Mutating a minibinder against a Sphingobacterium endonuclease/exonuclease/phosphatase

The starting design was an 81-residue helical minibinder that laid its first and third helices and a loop against a loop-rich face of a Sphingobacterium endonuclease/exonuclease/phosphatase. Every structure here was predicted, and every change in binding was computed from those structures rather than measured.

Target sequence: MRKINHLLGLCLLLIFTINCGKAQQQINNSPPEDLKIMSYNIHHANPPSKPEVIDLEAIIATIRQENPDLVALQEVDVRTKRSGQIDQAKLIAEALGMHYYFEKAIDFDGGEYGQAILSKKPFTNPQVHRLSSVAESKAEPRILVTIDITLDNNLSITFATTHLDAQRNPQNRHLQAKELADIAANNNLPMLIAGDLNMTTDQEAFAILGKVLRPTCTACGFTIPVINPNKTIDFILTRIQDSWKVVSHQVVQEHYASDHLPVTAVLRWIR

Starting binder: MDYDDEEYYELYREKERMKAEMLERIAKGISKEEFEEMKQEFYDRFPGFPDMDEFLRTVDDLYDDPPFFFPFFRSIFFGRR

This is the structural model for those sequences.
Amino acid sequence: MRKINHLLGLCLLLIFTINCGKAQQQINNSPPEDLKIMSYNIHHANPPSKPEVIDLEAIIATIRQENPDLVALQEVDVRTKRSGQIDQAKLIAEALGMHYYFEKAIDFDGGEYGQAILSKKPFTNPQVHRLSSVAESKAEPRILVTIDITLDNNLSITFATTHLDAQRNPQNRHLQAKELADIAANNNLPMLIAGDLNMTTDQEAFAILGKVLRPTCTACGFTIPVINPNKTIDFILTRIQDSWKVVSHQVVQEHYASDHLPVTAVLRWIR
Amino acid sequence: MDYDDEEYYELYREKERMKAEMLERIAKGISKEEFEEMKQEFYDRFPGFPDMDEFLRTVDDLYDDPPFFFPFFRSIFFGRR
């Protein structure tokens, strides 16, 4: 009874506000099955203007304001001494009322340092792929973390977070870009990858990704540095073979909470 | 890498001081030779900390193509990008 009345109220509000369009368009007002994705390298919740401070509430407030369905977090501390031995992934998820999965890239400082996925809806099949690097490079270990989720329109997808190699020599990013492309191409579900790729769109590693994946931006806004940004290294990627329409792509202008700006995209599956 | 509590805080503070010093010297016009020496010292002194490669790449970018530093350089760089 209440649900039917609520739906009828929405239709009446749409009709009431119309002054010129065809009523058929308002009657077909089932909400689009839009999916809002966020990628955020949170720098273990240390704002760059305050070198010894952990400000988890600033990260939480930033994510809450954007109200995303799925969040890819990079540089997450879990029980490290530097972050006060708190579980950042858990605390962020609980404050937002979201489900989460954290996976470490490395053990560090008495705890773990890695990545997390947050989701409004429950998900299944959390997995980690440990990415390759050249042994002599001594690169920080890198991972791709994935989950599977069924959306309201009954589409099942894989959603992923990653944080790729940062060394000046791009050799490890080339290897990792190929691994991401191969994983995405072979994934049985439509796949979204979000994260800090540590590359710009004009670099060879991005061309390697581009055989399978495309960014949600065309004129991409800059994500670093947070003071006077001038490079884009944070992305949300779709598979070329998947039927997403990019409704919007934005860089969130949050210049305090982290040393990266968050990225959001609103996606619509085209049947 | 795992450090005891006192050792970690001392190294962390020293790392942050050195990061600030590198940024200051880049802004003041450090020579390429001195810059490369500071990067190597930074790499060698703080093993096992995450984000080392990210910081080193950031200072490379700043050294090669410095962004406009706002109030310190506005008389020189204000209105130019």

On the binder's first helix, Tyr8 rested against target Arg82 and Asp109, and Arg13 formed a salt bridge with target Glu52. In the binder loop, Phe49 and Pro50 met target Phe108. The third helix set Asp53 and Glu54 against target Ala166, while its Asp60 and Asp64 paired with target Arg168.

The first trial combined P50A in the loop with D53S in the third helix, and predicted affinity decreased sharply. Binder Pro50 had nestled against target Phe108 and Tyr113, and binder Asp53 against target Ala166 and Gln167. Both replacements offered less surface, and alanine would loosen the backbone, but the variant could not be placed reliably enough to confirm either effect.

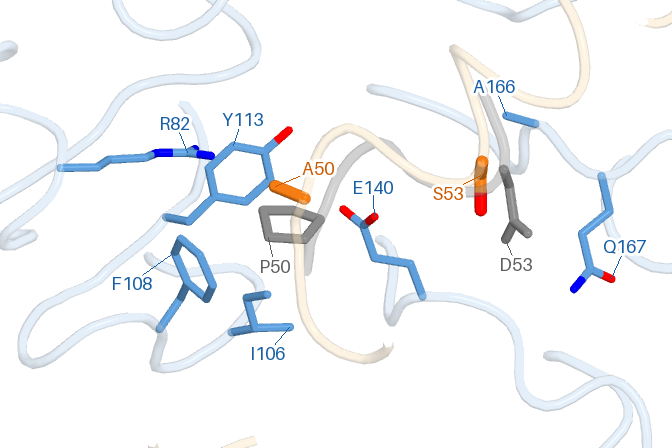
P50A and D53S overlaid on the earlier pose near target Phe108, Tyr113 and Gln167, with old side chains gray, new ones orange and target residues blue. Dashes in these pictures mark polar contacts in a single prediction; the text follows the consensus of the predictions, so the two can differ.

Y8R with P50I scored far below the starting design, with no dependable binding pose. Arginine put a positive charge where binder Tyr8 had touched target Arg82, which may have been repulsive. Isoleucine kept position 50 hydrophobic but lacked proline's ring.

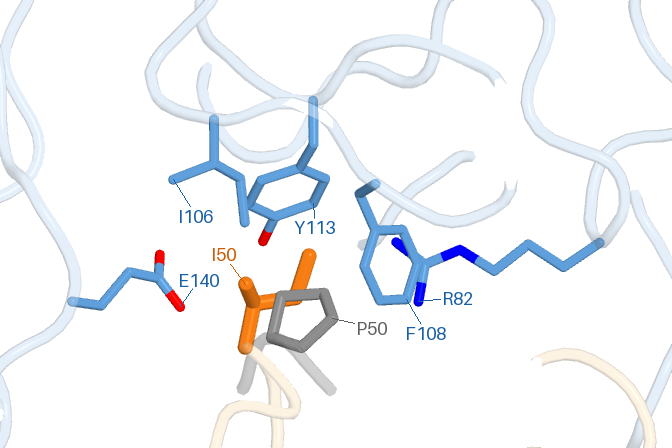
P50I beside target Ile106, Phe108 and Tyr113.

D61N with R81A left predicted binding essentially unchanged. On the third helix, Asp61 had leaned on target Lys231, which asparagine only grazed, and the binder's last residue made no lasting contact in either form. Binder Tyr12 also lost its hydrogen bond to the backbone of target Pro51, suggesting that these contacts mattered little. Neither mutation was kept.

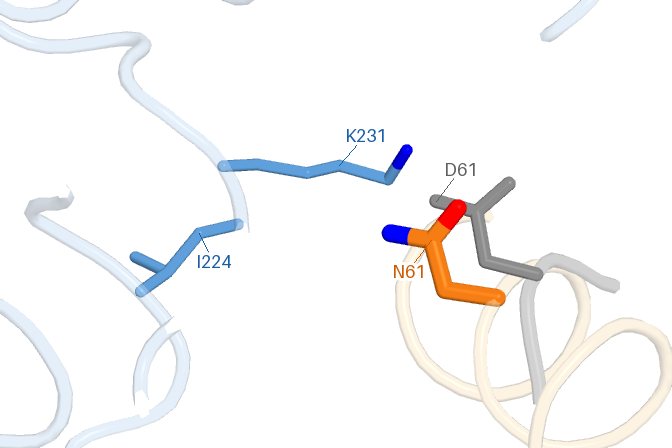
D61N near target Ile224 and Lys231.

With Y43Q and D53S, the modelled interaction got weaker. Tyr43, on the binder's second helix, had only brushed target Lys138, and serine at 53 may have given up packing against target Ala166 and Gln167. The pose was uncertain, so the cause stayed open.

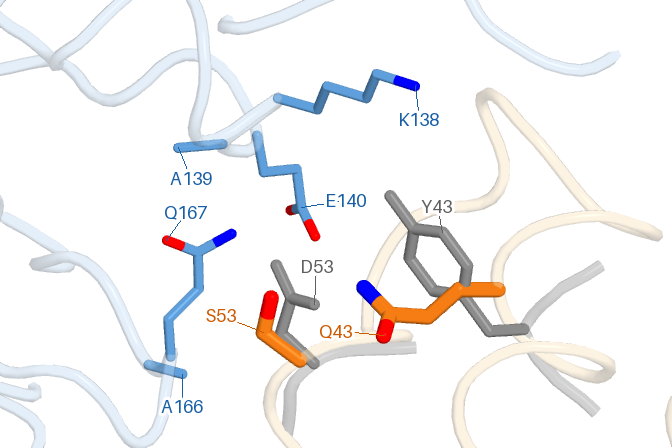
Y43Q and D53S with target Lys138, Ala166 and Gln167.

Predicted binding was greatly reduced by Y12V with D51Y. Valine could not supply the hydroxyl of binder Tyr12. In the loop, binder Asp51 had sat near the like charge of target Glu75 while its backbone bonded to target Glu140. Tyrosine removed that charge but may have been too bulky; no trustworthy pose emerged.

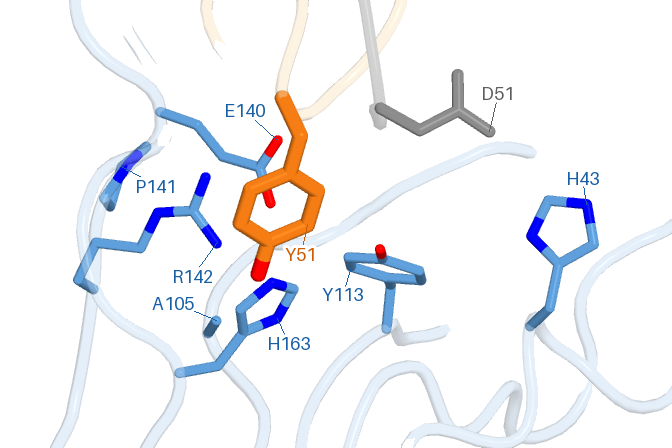
D51Y overlaid on the earlier pose among target His43, Glu140 and Arg142.

P50Q with D64N also scored far below the start and could not be positioned reliably. Glutamine brought a flexible polar chain to the target's aromatic patch, and asparagine removed the charge that binder Asp64 had offered target Arg168. Either could have hurt.

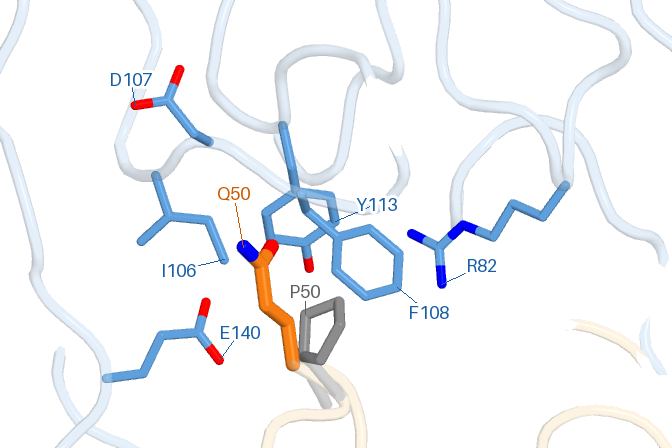
P50Q overlaid on the earlier pose near target Phe108 and Tyr113.

The next trial made D53E and R57K in the third helix, and predicted affinity decreased steeply. Binder Asp53 had lain near target Asp165, and binder Arg57 had bonded to the backbone of target Asn198. Both charges were preserved, so length or shape probably mattered, though the new contacts could not be established.

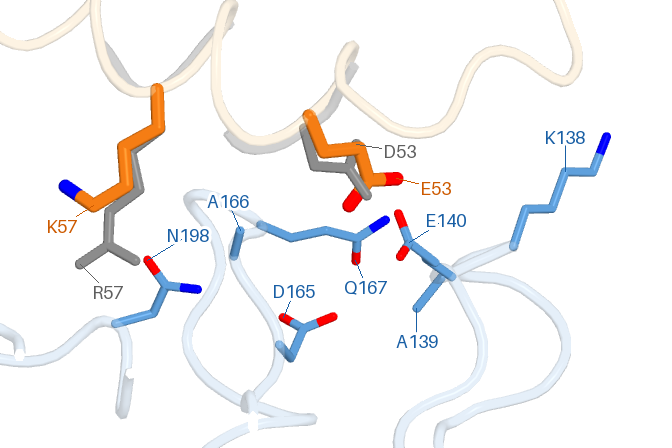
D53E and R57K overlaid on the earlier pose near target Asp165, Gln167 and Asn198.

Y43F with P50S made the modelled interaction much weaker, again without a credible pose. Phenylalanine dropped a hydroxyl from a marginal contact, while serine removed the ring facing target Phe108 and Tyr113. The repeated losses pointed toward binder Pro50, although it was never mutated alone.

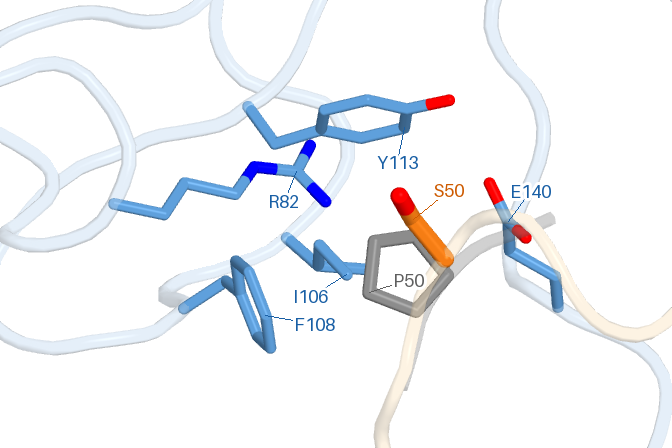
P50S overlaid on the earlier pose beside target Ile106, Phe108 and Tyr113.

Y8Q with E54D increased predicted affinity greatly, and this variant became the current lead. Binder Gln8 traded the tyrosine's contact with target Arg82 for one with Phe108, and hydrogen-bonded to the backbone of target Asp109. Binder Asp54 still touched target Ala166 and gained a salt bridge to Arg142 and a hydrogen bond to His163. The shorter acid seemed to fit this polar pocket despite the target's nearby Glu75, Glu140 and Asp196.

Elsewhere, binder Glu6 paired with target Lys81 and binder Tyr43 bonded to the backbone of target Ser137, while binder Tyr12 and Arg57 lost their bonds to the target backbone. The gain could not be assigned to either mutation alone.

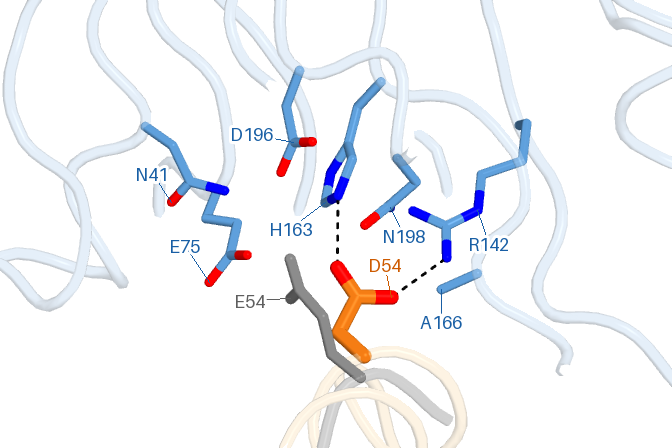
E54D among target Glu75, Arg142, His163 and Asp196.

Adding Y9H and R13H on the first helix improved predicted binding, and both were carried forward. Binder Tyr9 had lain against target Lys81 and Arg82; histidine kept the lysine contact and hydrogen-bonded to target Asp109. Binder His13 held target Glu52 through a hydrogen bond in place of the salt bridge, and binder Tyr12 settled against the same glutamate. Compact polar rings may have suited these acidic partners.

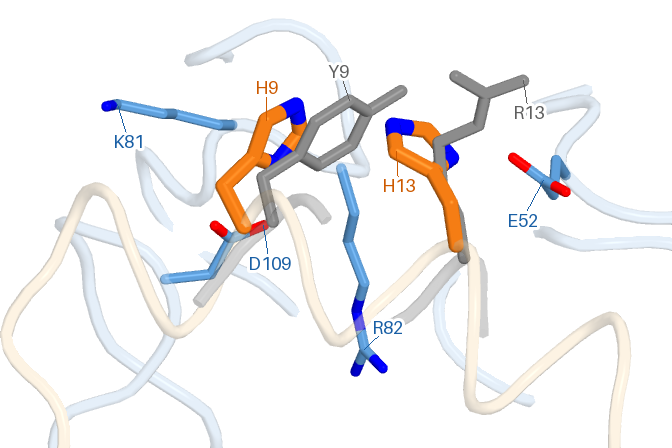
Y9H and R13H with target Glu52, Lys81, Arg82 and Asp109.

P50L with D54E scored far below the current lead and gave no reliable pose. Leucine replaced the proline now seated against target Ile106, Phe108 and Tyr113. Restoring glutamate may have disrupted the bonds from binder Asp54 to target Arg142, His163 and, in the current lead, Asn198.

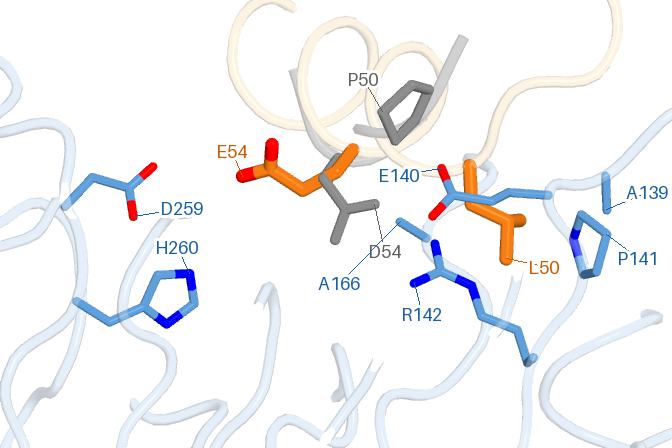
P50L and D54E overlaid on the earlier pose near target Glu140, Arg142 and Ala166.

F69K with I76Y scored about level with the current lead and was not kept. Binder loop residue 69 had no steady partner either way. On the fourth helix, Ile76 had skimmed target Ser49, whereas tyrosine reached target Val226 and Ile227. Binder Pro67 and Phe68 also gained contacts on that stretch. Why the added packing brought no benefit was unclear.

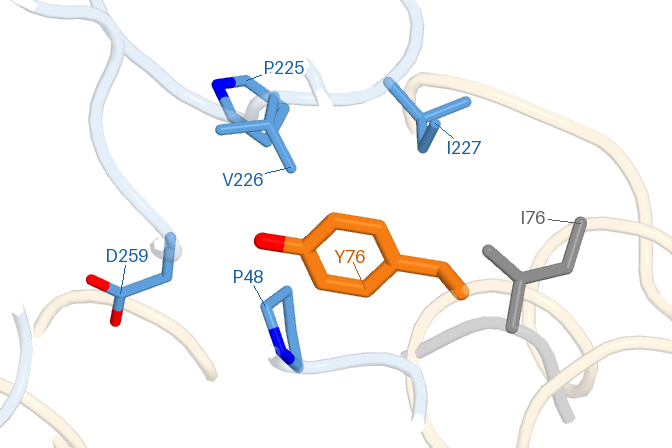
I76Y near target Pro225, Val226 and Ile227.

Predicted binding was reduced by E16Q with Y43N. On the first helix, Glu16 had touched target Glu52, and glutamine instead bonded to target Asn46 and the backbone of Pro51. Binder Tyr43 had by now bonded to target Gln167 and the backbones of Ser137 and Lys138, all of which the shorter asparagine lost. The binder shifted, and its Asp54 lost the bond to target Asn198. These losses plausibly outweighed the new bonds.

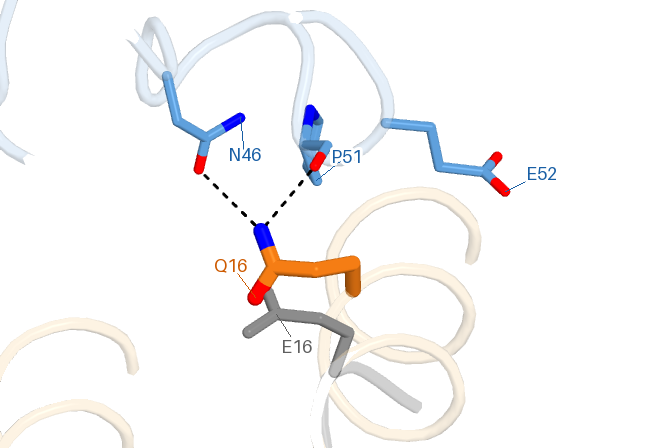
E16Q with target Asn46, Pro51 and Glu52.

Y12W with I76Y made no appreciable difference to predicted affinity, so the current lead stood. Binder Trp12 retained the tyrosine's contacts with target Glu52 and Arg82 and added Phe108, while binder Tyr76 lay against target Pro225 and Ile227. Extra aromatic surface at these sites apparently added little.

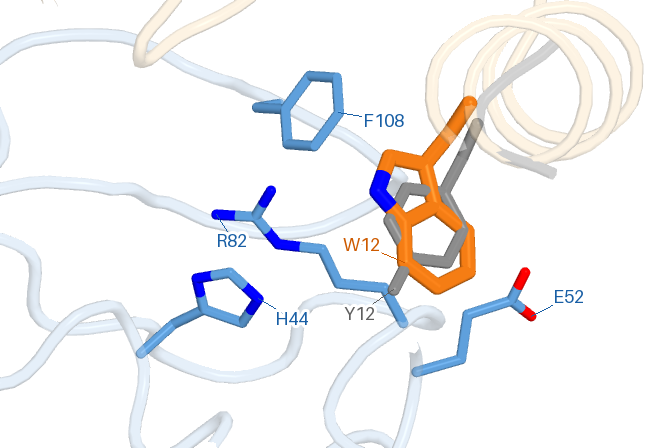
Y12W among target Glu52, Arg82 and Phe108.

The best design overall carried Y8Q, Y9H, R13H and E54D. It scored far above the start, and its interface was predicted with confidence.

Final binder: MDYDDEEQHELYHEKERMKAEMLERIAKGISKEEFEEMKQEFYDRFPGFPDMDDFLRTVDDLYDDPPFFFPFFRSIFFGRR

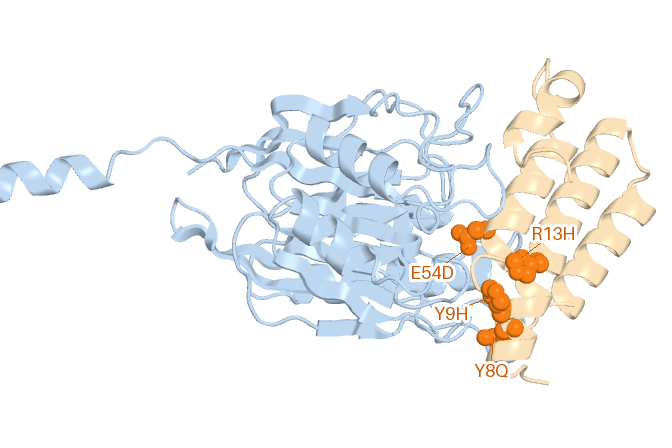
The final complex, with the target pale blue, the binder pale orange and the side chains that differ from the start as orange spheres.

At the centre of the interface, the predictions favored proline at binder position 50 against target Ile106, Phe108 and Tyr113, and a short acid at 54 reaching target Arg142, His163 and Asn198. On the first helix they favored modest polar side chains, with Gln8 and His9 bonding to target Asp109 and His13 to target Glu52. They also favored keeping the binder's Tyr43, with its long reach for hydrogen bonds, along with Asp51, Asp53 and Arg57. Because mutations came in pairs, each preference remained an inference. Extra bulk at binder positions 12 and 76 was not expected to help, and the changes to avoid were replacing Pro50 and resizing the charged residues that followed it at 51, 53 and 57, even with similar chemistry.